# Antibody variants against a Bacteroidaceae N-acetyltransferase

The target is an N-acetyltransferase from Bacteroidaceae, or possibly one domain of it: MNPKVLKSNNNYPFKNFSGTVWYVAMGDGDISGFMPLKRNNTGFHIDNYYISDDDPSVIDSLLDSLTEAMNNGKFSLTALVHKRHVRDFRRNHFNTTIELSEYDMMQYAPVGYE

The starting antibody Fv, numbered sequentially along each chain: VH: QVQLVQSGAEVKKPGASVKVSCKASGYTFTDHYIHWVRQAPGQGLEWMGYIDPEDGATKYAQNFQDRVTMTRDTSISTAYMELSRLRSDDTAVYYCARRIDIPHGEDVFAYWGQGTTVTVSS VL: DIVMSQSPSSLSASVGDRVTITCKSSQSLYEEFLDINMLAWYQQKPGKSPKLLIYWGSTLQSGVPDRFSGSGSGTDFTLTISSLQPEDFATYYCQQLQVPLTFGQGTKLEIK

Predicted structure:
Amino acid sequence: MNPKVLKSNNNYPFKNFSGTVWYVAMGDGDISGFMPLKRNNTGFHIDNYYISDDDPSVIDSLLDSLTEAMNNGKFSLTALVHKRHVRDFRRNHFNTTIELSEYDMMQYAPVGYE
Amino acid sequence: QVQLVQSGAEVKKPGASVKVSCKASGYTFTDHYIHWVRQAPGQGLEWMGYIDPEDGATKYAQNFQDRVTMTRDTSISTAYMELSRLRSDDTAVYYCARRIDIPHGEDVFAYWGQGTTVTVSS
Amino acid sequence: DIVMSQSPSSLSASVGDRVTITCKSSQSLYEEFLDINMLAWYQQKPGKSPKLLIYWGSTLQSGVPDRFSGSGSGTDFTLTISSLQPEDFATYYCQQLQVPLTFGQGTKLEIK
Repeated sequence: MNPKVLKSNNNYPFKNFSGTVWYVAMGDGDISGFMPLKRNNTGFHIDNYYISDDDPSVIDSLLDSLTEAMNNGKFSLTALVHKRHVRDFRRNHFNTTIELSEYDMMQYAPVGYE
Repeated sequence: QVQLVQSGAEVKKPGASVKVSCKASGYTFTDHYIHWVRQAPGQGLEWMGYIDPEDGATKYAQNFQDRVTMTRDTSISTAYMELSRLRSDDTAVYYCARRIDIPHGEDVFAYWGQGTTVTVSS
Repeated sequence: DIVMSQSPSSLSASVGDRVTITCKSSQSLYEEFLDINMLAWYQQKPGKSPKLLIYWGSTLQSGVPDRFSGSGSGTDFTLTISSLQPEDFATYYCQQLQVPLTFGQGTKLEIK
């Protein structure tokens, strides 16, 4: 595992869980970021992800795909968002629901659903 | 073995400032936030804020917002808390603290400095 | 800010007693997506730093004796010491884990 990716997940390796769907961004033939989605009773959530060089365009690309899927399925999406990415998630219409020290819990509500 | 070692006791007059240091060892200093918590004599614990040592970003508790400055020096793995315009009710033990080593364990404080007594008296 | 209220403020007990200390929060501390309660318990002896006992409401910290346990959910939490030992005489604090972080006012446990 690339040491930079391990640092993004507090030096814990990313896990593949049953029912996990991975959104992956590619740049120059390499993975530039990814966001694993877990299904729960109320929607989907992300509790770990990776963005190469904290690139806001990679965040926007991943979240465009994710929010489109949530809109189509009428699911909410929650995420543990590192403080340095909160502004980028907010730009993509996520809102903080719980503030922690190292992360915010943020939520996206699908468009066109009450 | 994670260790947080703080600077020694301080005696100050009202209106002065105090700067307390917290030197970290046993882990990569920039990996984890440093929180500051104080405790007045015979009283409970009061959270003051935190600093991200990687980029220096801070969050301060509302009661301290206009008087506290938290900084760090990554070259010596040291965090600082400076409290200005001191008054007698700032007399307290000041602690630095760091999170537990588990996923999603931010804000659970498994590691504490030994505390720095700051006495503010005329 | 989330207000944390502990009770009692102090109590006296004998070695071997079962002791319970309660902590109430002004809003729910249950986080449904992580399935945790955002609450920790600390022990503090005079002149010493706080020591973590329990996190996420009921998870025992490594090295803490199993006579300590945490229970409760949402707004109501309990720290229990099943058989009090001489070294357990201390002040106990609960803490909620959302920023801005707040602590209970403490419960002083004294030897009878």

Every structure and binding effect described here is computed rather than measured.

## 1. Light Val99Tyr

Does light Val99Tyr make the association with the target less stable? Yes, it is predicted to be far less stable.

In CDR-L3, the valine pairs its backbone with that of target Glu99 and rests against target Glu99, Leu100 and Ser101. With tyrosine, the antibody cannot be placed reliably, perhaps because the ring is too bulky for so close an approach. The starting design remains the running best.

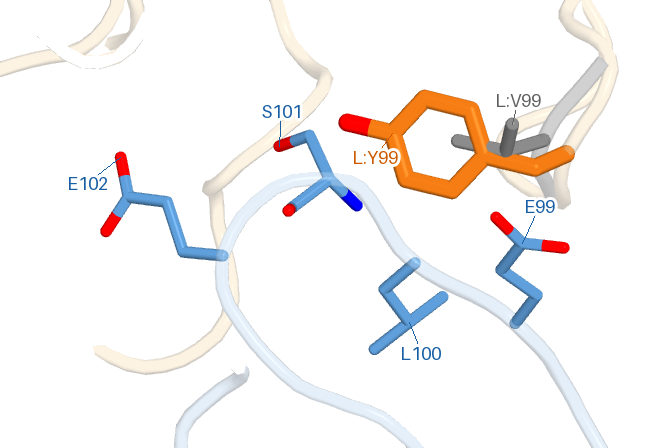
Light Val99Tyr is overlaid on the earlier pose, with the old side chain gray, the new one orange and target Glu99 to Glu102 blue. Throughout, dashed lines are the polar contacts of just the one model drawn; some don't hold up in repeat predictions, and the text doesn't count them.

## 2. Light Phe33Asn

Would you expect light Phe33Asn to make a better or a worse binder? A better one, by prediction.

This CDR-L1 phenylalanine lies against target Thr78. Asparagine instead hydrogen-bonds to target Asn40 and meets target His45, so a small amide seems to suit this polar patch. Elsewhere, heavy His104 loses touch with target Asp47. The mutation is carried forward.

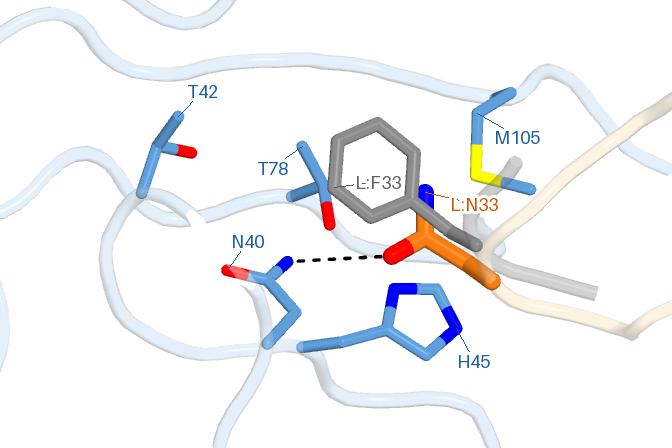
Light Phe33Asn is shown near target Asn40, His45 and Thr78.

## 3. Heavy Asp107Lys

Is the heavy Asp107Lys mutant a stronger or weaker binder than the running best? It is predicted to be far weaker.

The CDR-H3 aspartate hydrogen-bonds to both the backbone and the side chain of target Ser101. Lysine is longer, positive and unable to accept such bonds, which may be why no dependable binding arrangement emerges. Aspartate stays.

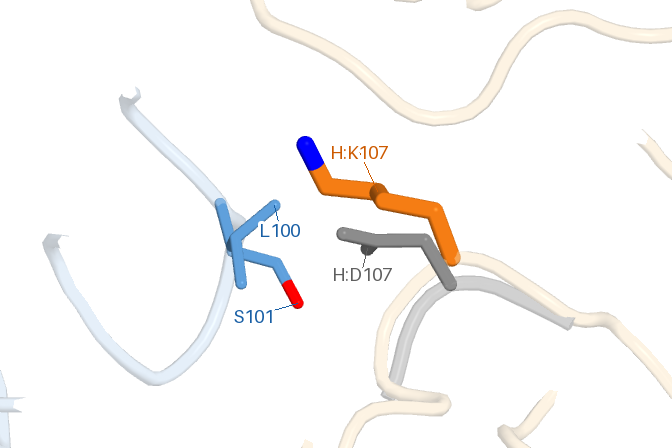
Heavy Asp107Lys is overlaid on the earlier pose beside target Leu100 and Ser101.

## 4. Heavy Tyr50Lys/Glu106Asp

Does heavy Tyr50Lys/Glu106Asp destabilize the complex? Yes, its computed stability falls.

In CDR-H2, lysine still bonds to the backbone of target Ser101, as tyrosine does, but brings a positive charge near target Lys83. In CDR-H3, aspartate trades packing against target Tyr103 for bonds to the target backbone, while sitting near the negative target Glu102. Either repulsion could outweigh the new hydrogen bonds. Neither mutation is kept.

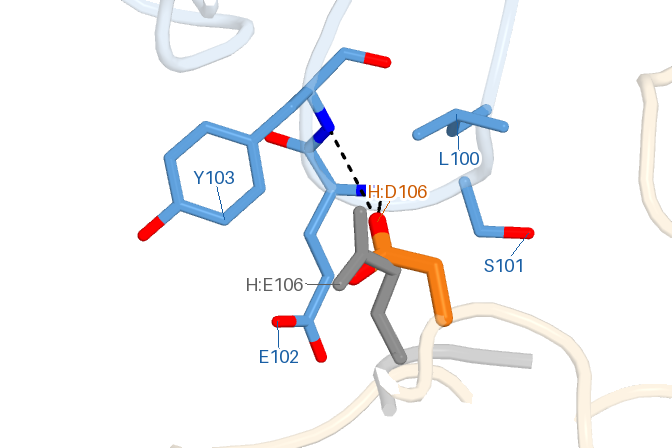
Heavy Glu106Asp is shown beside target Leu100 to Tyr103.

## 5. Heavy Pro103Phe/His104Asp

Would you judge heavy Pro103Phe/His104Asp a change for better or worse? For worse, in predicted binding.

Both positions lie in CDR-H3. Proline rests on target Tyr12, whereas phenylalanine reaches target Asp47, Asn48 and Leu80. Aspartate gives up histidine's contact with target Leu80 and approaches target Asp47. That meeting of acids is a plausible cost, though it is not tested alone. The running best stands.

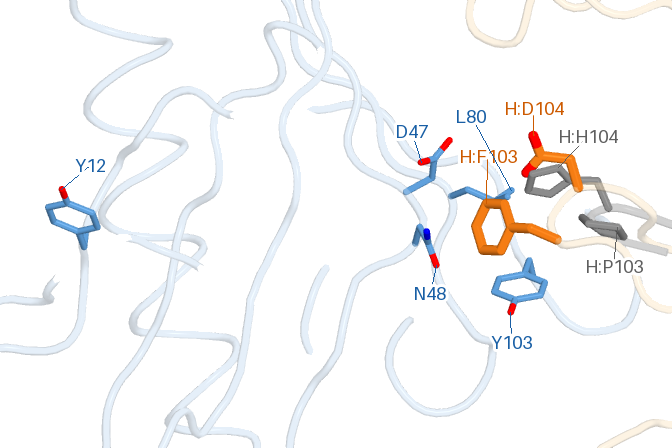
Heavy Pro103Phe/His104Asp is shown with target Tyr12, Asp47, Asn48 and Leu80.

## 6. Heavy Ile102Trp

Is heavy Ile102Trp stronger or weaker than the running best? Neither; its predicted binding is about on par.

This CDR-H3 isoleucine bonds to target Tyr12 through its backbone, while tryptophan only grazes target Tyr12 and Asn48. Heavy Arg99 loses its salt bridge to target Glu102, but CDR-H1 gains hydrogen bonds to target Ser101 and Glu102. Gains and losses may simply cancel, and isoleucine is retained.

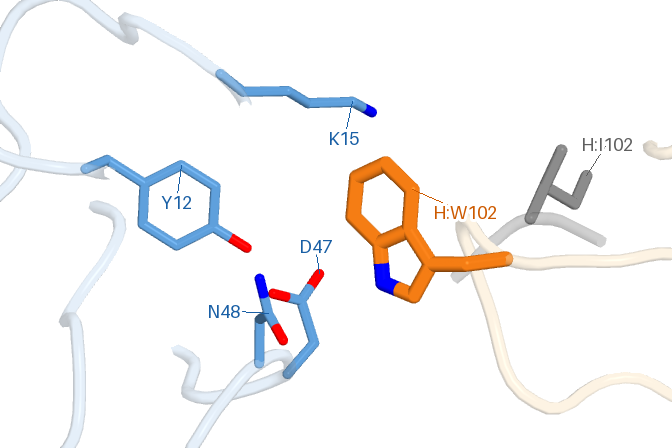
Heavy Ile102Trp is shown near target Tyr12 and Asn48, with the old binder overlaid on the new pose.

## 7. Heavy His32Trp with light Met38Glu/Leu97Lys

Does heavy His32Trp with light Met38Glu/Leu97Lys loosen the association? Yes, the modelled complex is less stable.

Heavy position 32, in CDR-H1, makes no lasting target contact with either side chain here. Light Met38, in CDR-L1, leans on target Leu100, which glutamate merely brushes. Light position 97, in CDR-L3, skims that same leucine before and after. Placing charges beside a hydrophobic side chain may be the penalty. All three mutations are dropped.

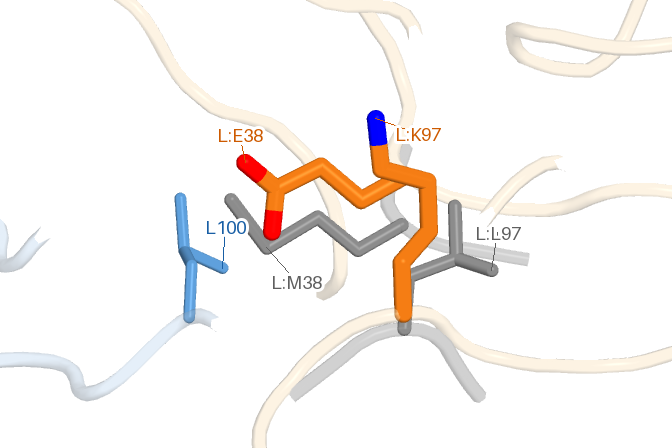
Light Met38Glu/Leu97Lys is shown beside target Leu100.

## 8. Heavy Asp31Val/Tyr33Ala/Glu106Pro

Does heavy Asp31Val/Tyr33Ala/Glu106Pro give a better or a worse binder? A better one, the prediction says.

In CDR-H1, valine gives up aspartate's salt bridge to target Lys7 and its hydrogen bond to target Asn11. Alanine loses the ring's packing against target Ser101 and Glu102, but bonds to the latter through its backbone. In CDR-H3, proline retains only the contact with target Leu100.

Meanwhile, heavy His32 and His35 gain hydrogen bonds to target Glu102 and Ser101, respectively. Removing an acid near target Glu102 and stiffening the loop might help, but no single mutation can take the credit. This mutant becomes the running best.

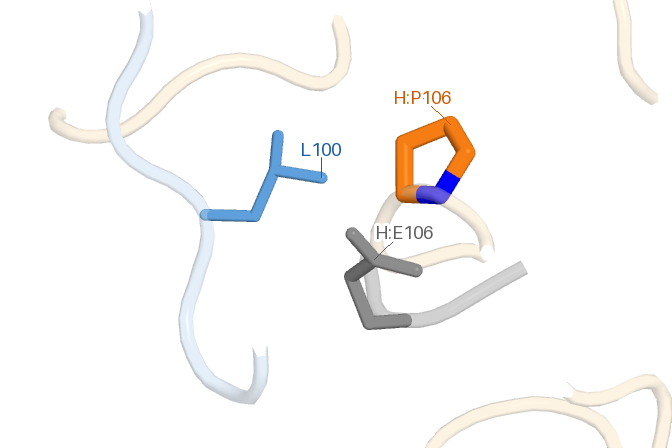
Heavy Glu106Pro is shown beside target Leu100, with the old binder overlaid on the new pose.

## 9. Heavy Ala33Tyr/His104Arg

Is heavy Ala33Tyr/His104Arg a stronger or weaker binder than the running best? Stronger, as computed.

The returning tyrosine keeps the backbone bond to target Glu102 and adds packing against target Lys83, Ser101 and Glu102. Arginine preserves histidine's backbone bond to target Tyr103, lies along that residue and hydrogen-bonds to target Asn48. Both larger side chains add contact without sacrificing their backbone bonds, so either may contribute. Both are carried forward.

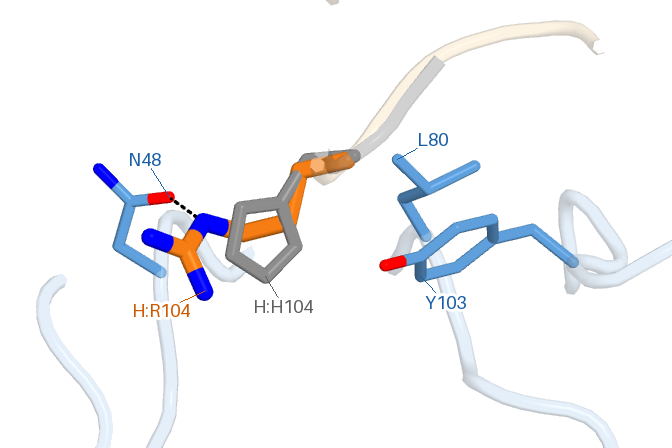
Heavy His104Arg is shown with target Asn48, Leu80 and Tyr103.

## 10. Heavy Tyr33Ser/Pro106Tyr/Asp107Gln

Does heavy Tyr33Ser/Pro106Tyr/Asp107Gln make the complex less stable? Yes, and the predicted loss is large.

Serine hardly reaches target Ser101 and Glu102, and heavy His32 and His35 lose their bonds there. The new tyrosine spreads over target Leu80, Leu100 and Tyr103, and glutamine still bonds to target Ser101. These contacts apparently cannot replace the hold of CDR-H1. Heavy Arg104 also comes near the positive target Lys38. The mutant is set aside.

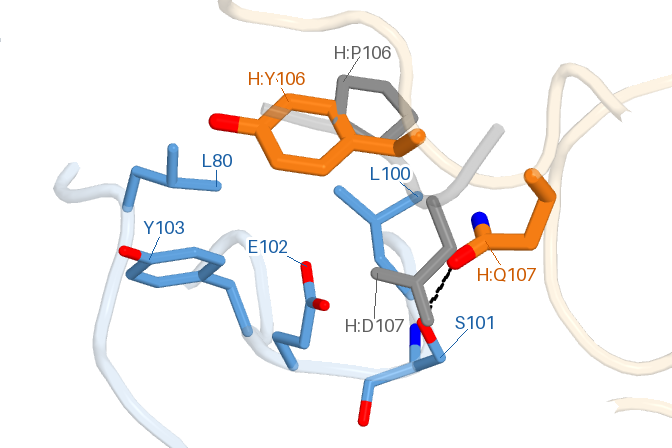
Heavy Pro106Tyr/Asp107Gln is shown with target Leu80 and Leu100 to Tyr103.

## 11. Heavy Arg99Glu

How would you rate heavy Arg99Glu, as a better binder or a worse one? It is predicted to be far worse.

This CDR-H3 arginine lies against target Glu102. Glutamate keeps the contact but sets one negative charge against another, making repulsion the likely cause. Hydrogen bonds also disappear between heavy Arg104 and target Tyr103, and between light Glu32 and target Asn41. Arginine stays.

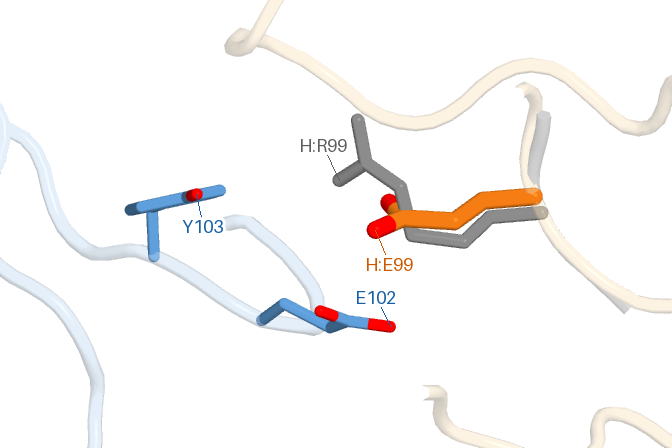
Heavy Arg99Glu is shown beside target Glu102 and Tyr103.

## 12. Heavy Val31Leu/Arg104Leu/Gly105Pro

Does heavy Val31Leu/Arg104Leu/Gly105Pro bind more strongly or more weakly than the running best? Much more weakly, in the model.

Heavy position 31 remains at the fringe of target Glu102. Leucine at heavy 104 loses arginine's hold on target Asn48 and Tyr103. Proline touches more target surface than glycine does, but may restrict the shape of CDR-H3. Heavy His32 and His35 also lose their bonds. None of these mutations is kept.

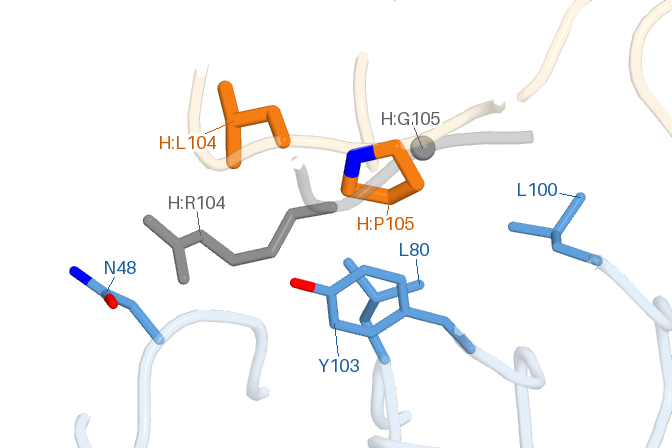
Heavy Arg104Leu/Gly105Pro is shown with target Asn48, Leu80, Leu100 and Tyr103.

## 13. Heavy Tyr33Leu/Asp107Lys

Is the association less stable with heavy Tyr33Leu/Asp107Lys? Yes, its predicted stability drops sharply.

Leucine still meets target Ser101 and Glu102 but lacks the backbone bond. Lysine leaves target Ser101 for target Glu102 and Tyr103. Heavy Arg99 gains a salt bridge to target Glu102, yet heavy His32, His35 and Arg104 all lose hydrogen bonds. The lysine is a reasonable suspect, given its effect alone in mutant 3. The running best is unchanged.

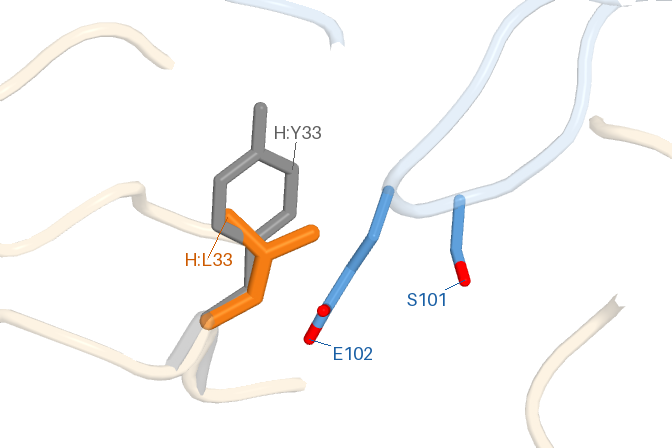
Heavy Tyr33Leu is shown by target Ser101 and Glu102, with the old binder overlaid on the new pose.

## 14. Heavy Tyr33Lys with light Glu32Leu/Asn33Leu

Would heavy Tyr33Lys with light Glu32Leu/Asn33Leu make a better or a worse binder? A far worse one, by prediction.

Leucines cannot reproduce the side-chain hydrogen bonds from light Glu32 to target Asn41, or from light Asn33 to target Asn40 and Thr78. Lysine would put a positive charge where tyrosine meets target Lys83. These are inferences from the old contacts, since the mutant has no trustworthy modelled position. It is not kept.

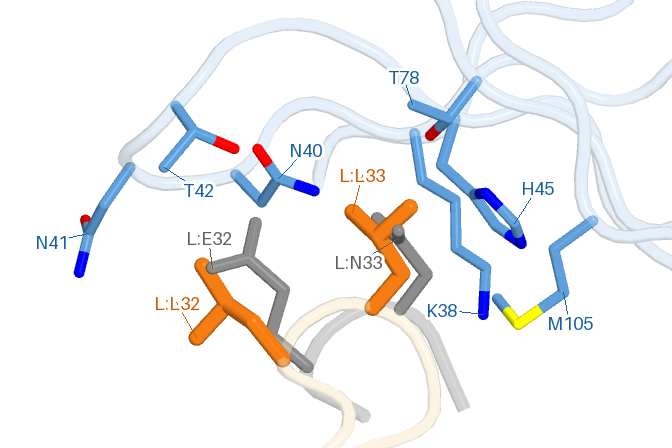
Light Glu32Leu/Asn33Leu is shown with target Lys38, Asn40, Asn41, His45 and Thr78.

## What does this target want from a binder?

The best design overall is mutant 9, predicted to bind far better than the start and modelled with a confident interface. It carries heavy Asp31Val/His104Arg/Glu106Pro and light Phe33Asn.

Its sequence: VH: QVQLVQSGAEVKKPGASVKVSCKASGYTFTVHYIHWVRQAPGQGLEWMGYIDPEDGATKYAQNFQDRVTMTRDTSISTAYMELSRLRSDDTAVYYCARRIDIPRGPDVFAYWGQGTTVTVSS VL: DIVMSQSPSSLSASVGDRVTITCKSSQSLYEENLDINMLAWYQQKPGKSPKLLIYWGSTLQSGVPDRFSGSGSGTDFTLTISSLQPEDFATYYCQQLQVPLTFGQGTKLEIK

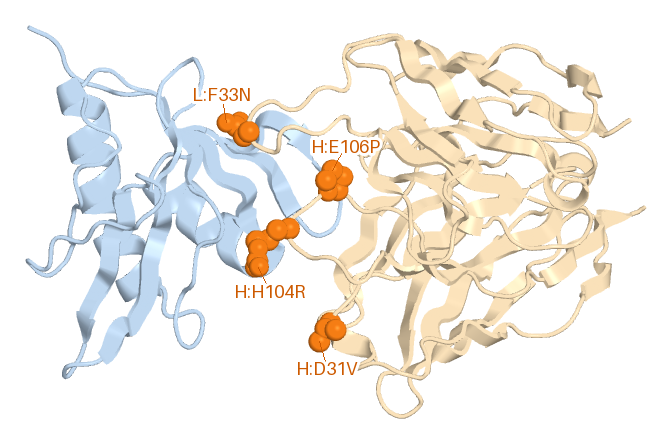
The final complex is shown with the target pale blue, the binder pale orange and side chains that differ from the start as orange spheres.

The predictions favor a binder built around target residues Ile98 to Tyr103. Heavy His32, His35 and Asp107 supply hydrogen bonds, heavy Tyr33 an aromatic face, and heavy Lys59 and Arg99 positive partners for target Glu99 and Glu102. A compact light Val99 pairs with the target backbone. Nonpolar heavy Pro106 and light Met38 cover target Leu100 and Ile98, with light Leu34 nearby on target Leu80 and Met105.

At the flanks, they favor polar side chains: light Glu32 and Asn33 toward target Asn41 and Asn40, and a long donor such as heavy Arg104 toward target Asn48.

Single mutations argue against a bulky ring at light 99, lysine at heavy 107 and an acid at heavy 99. Less certainly, the combined mutants argue against acids near target Asp47, lysines near target Lys83 and new light-chain charges beside target Leu100.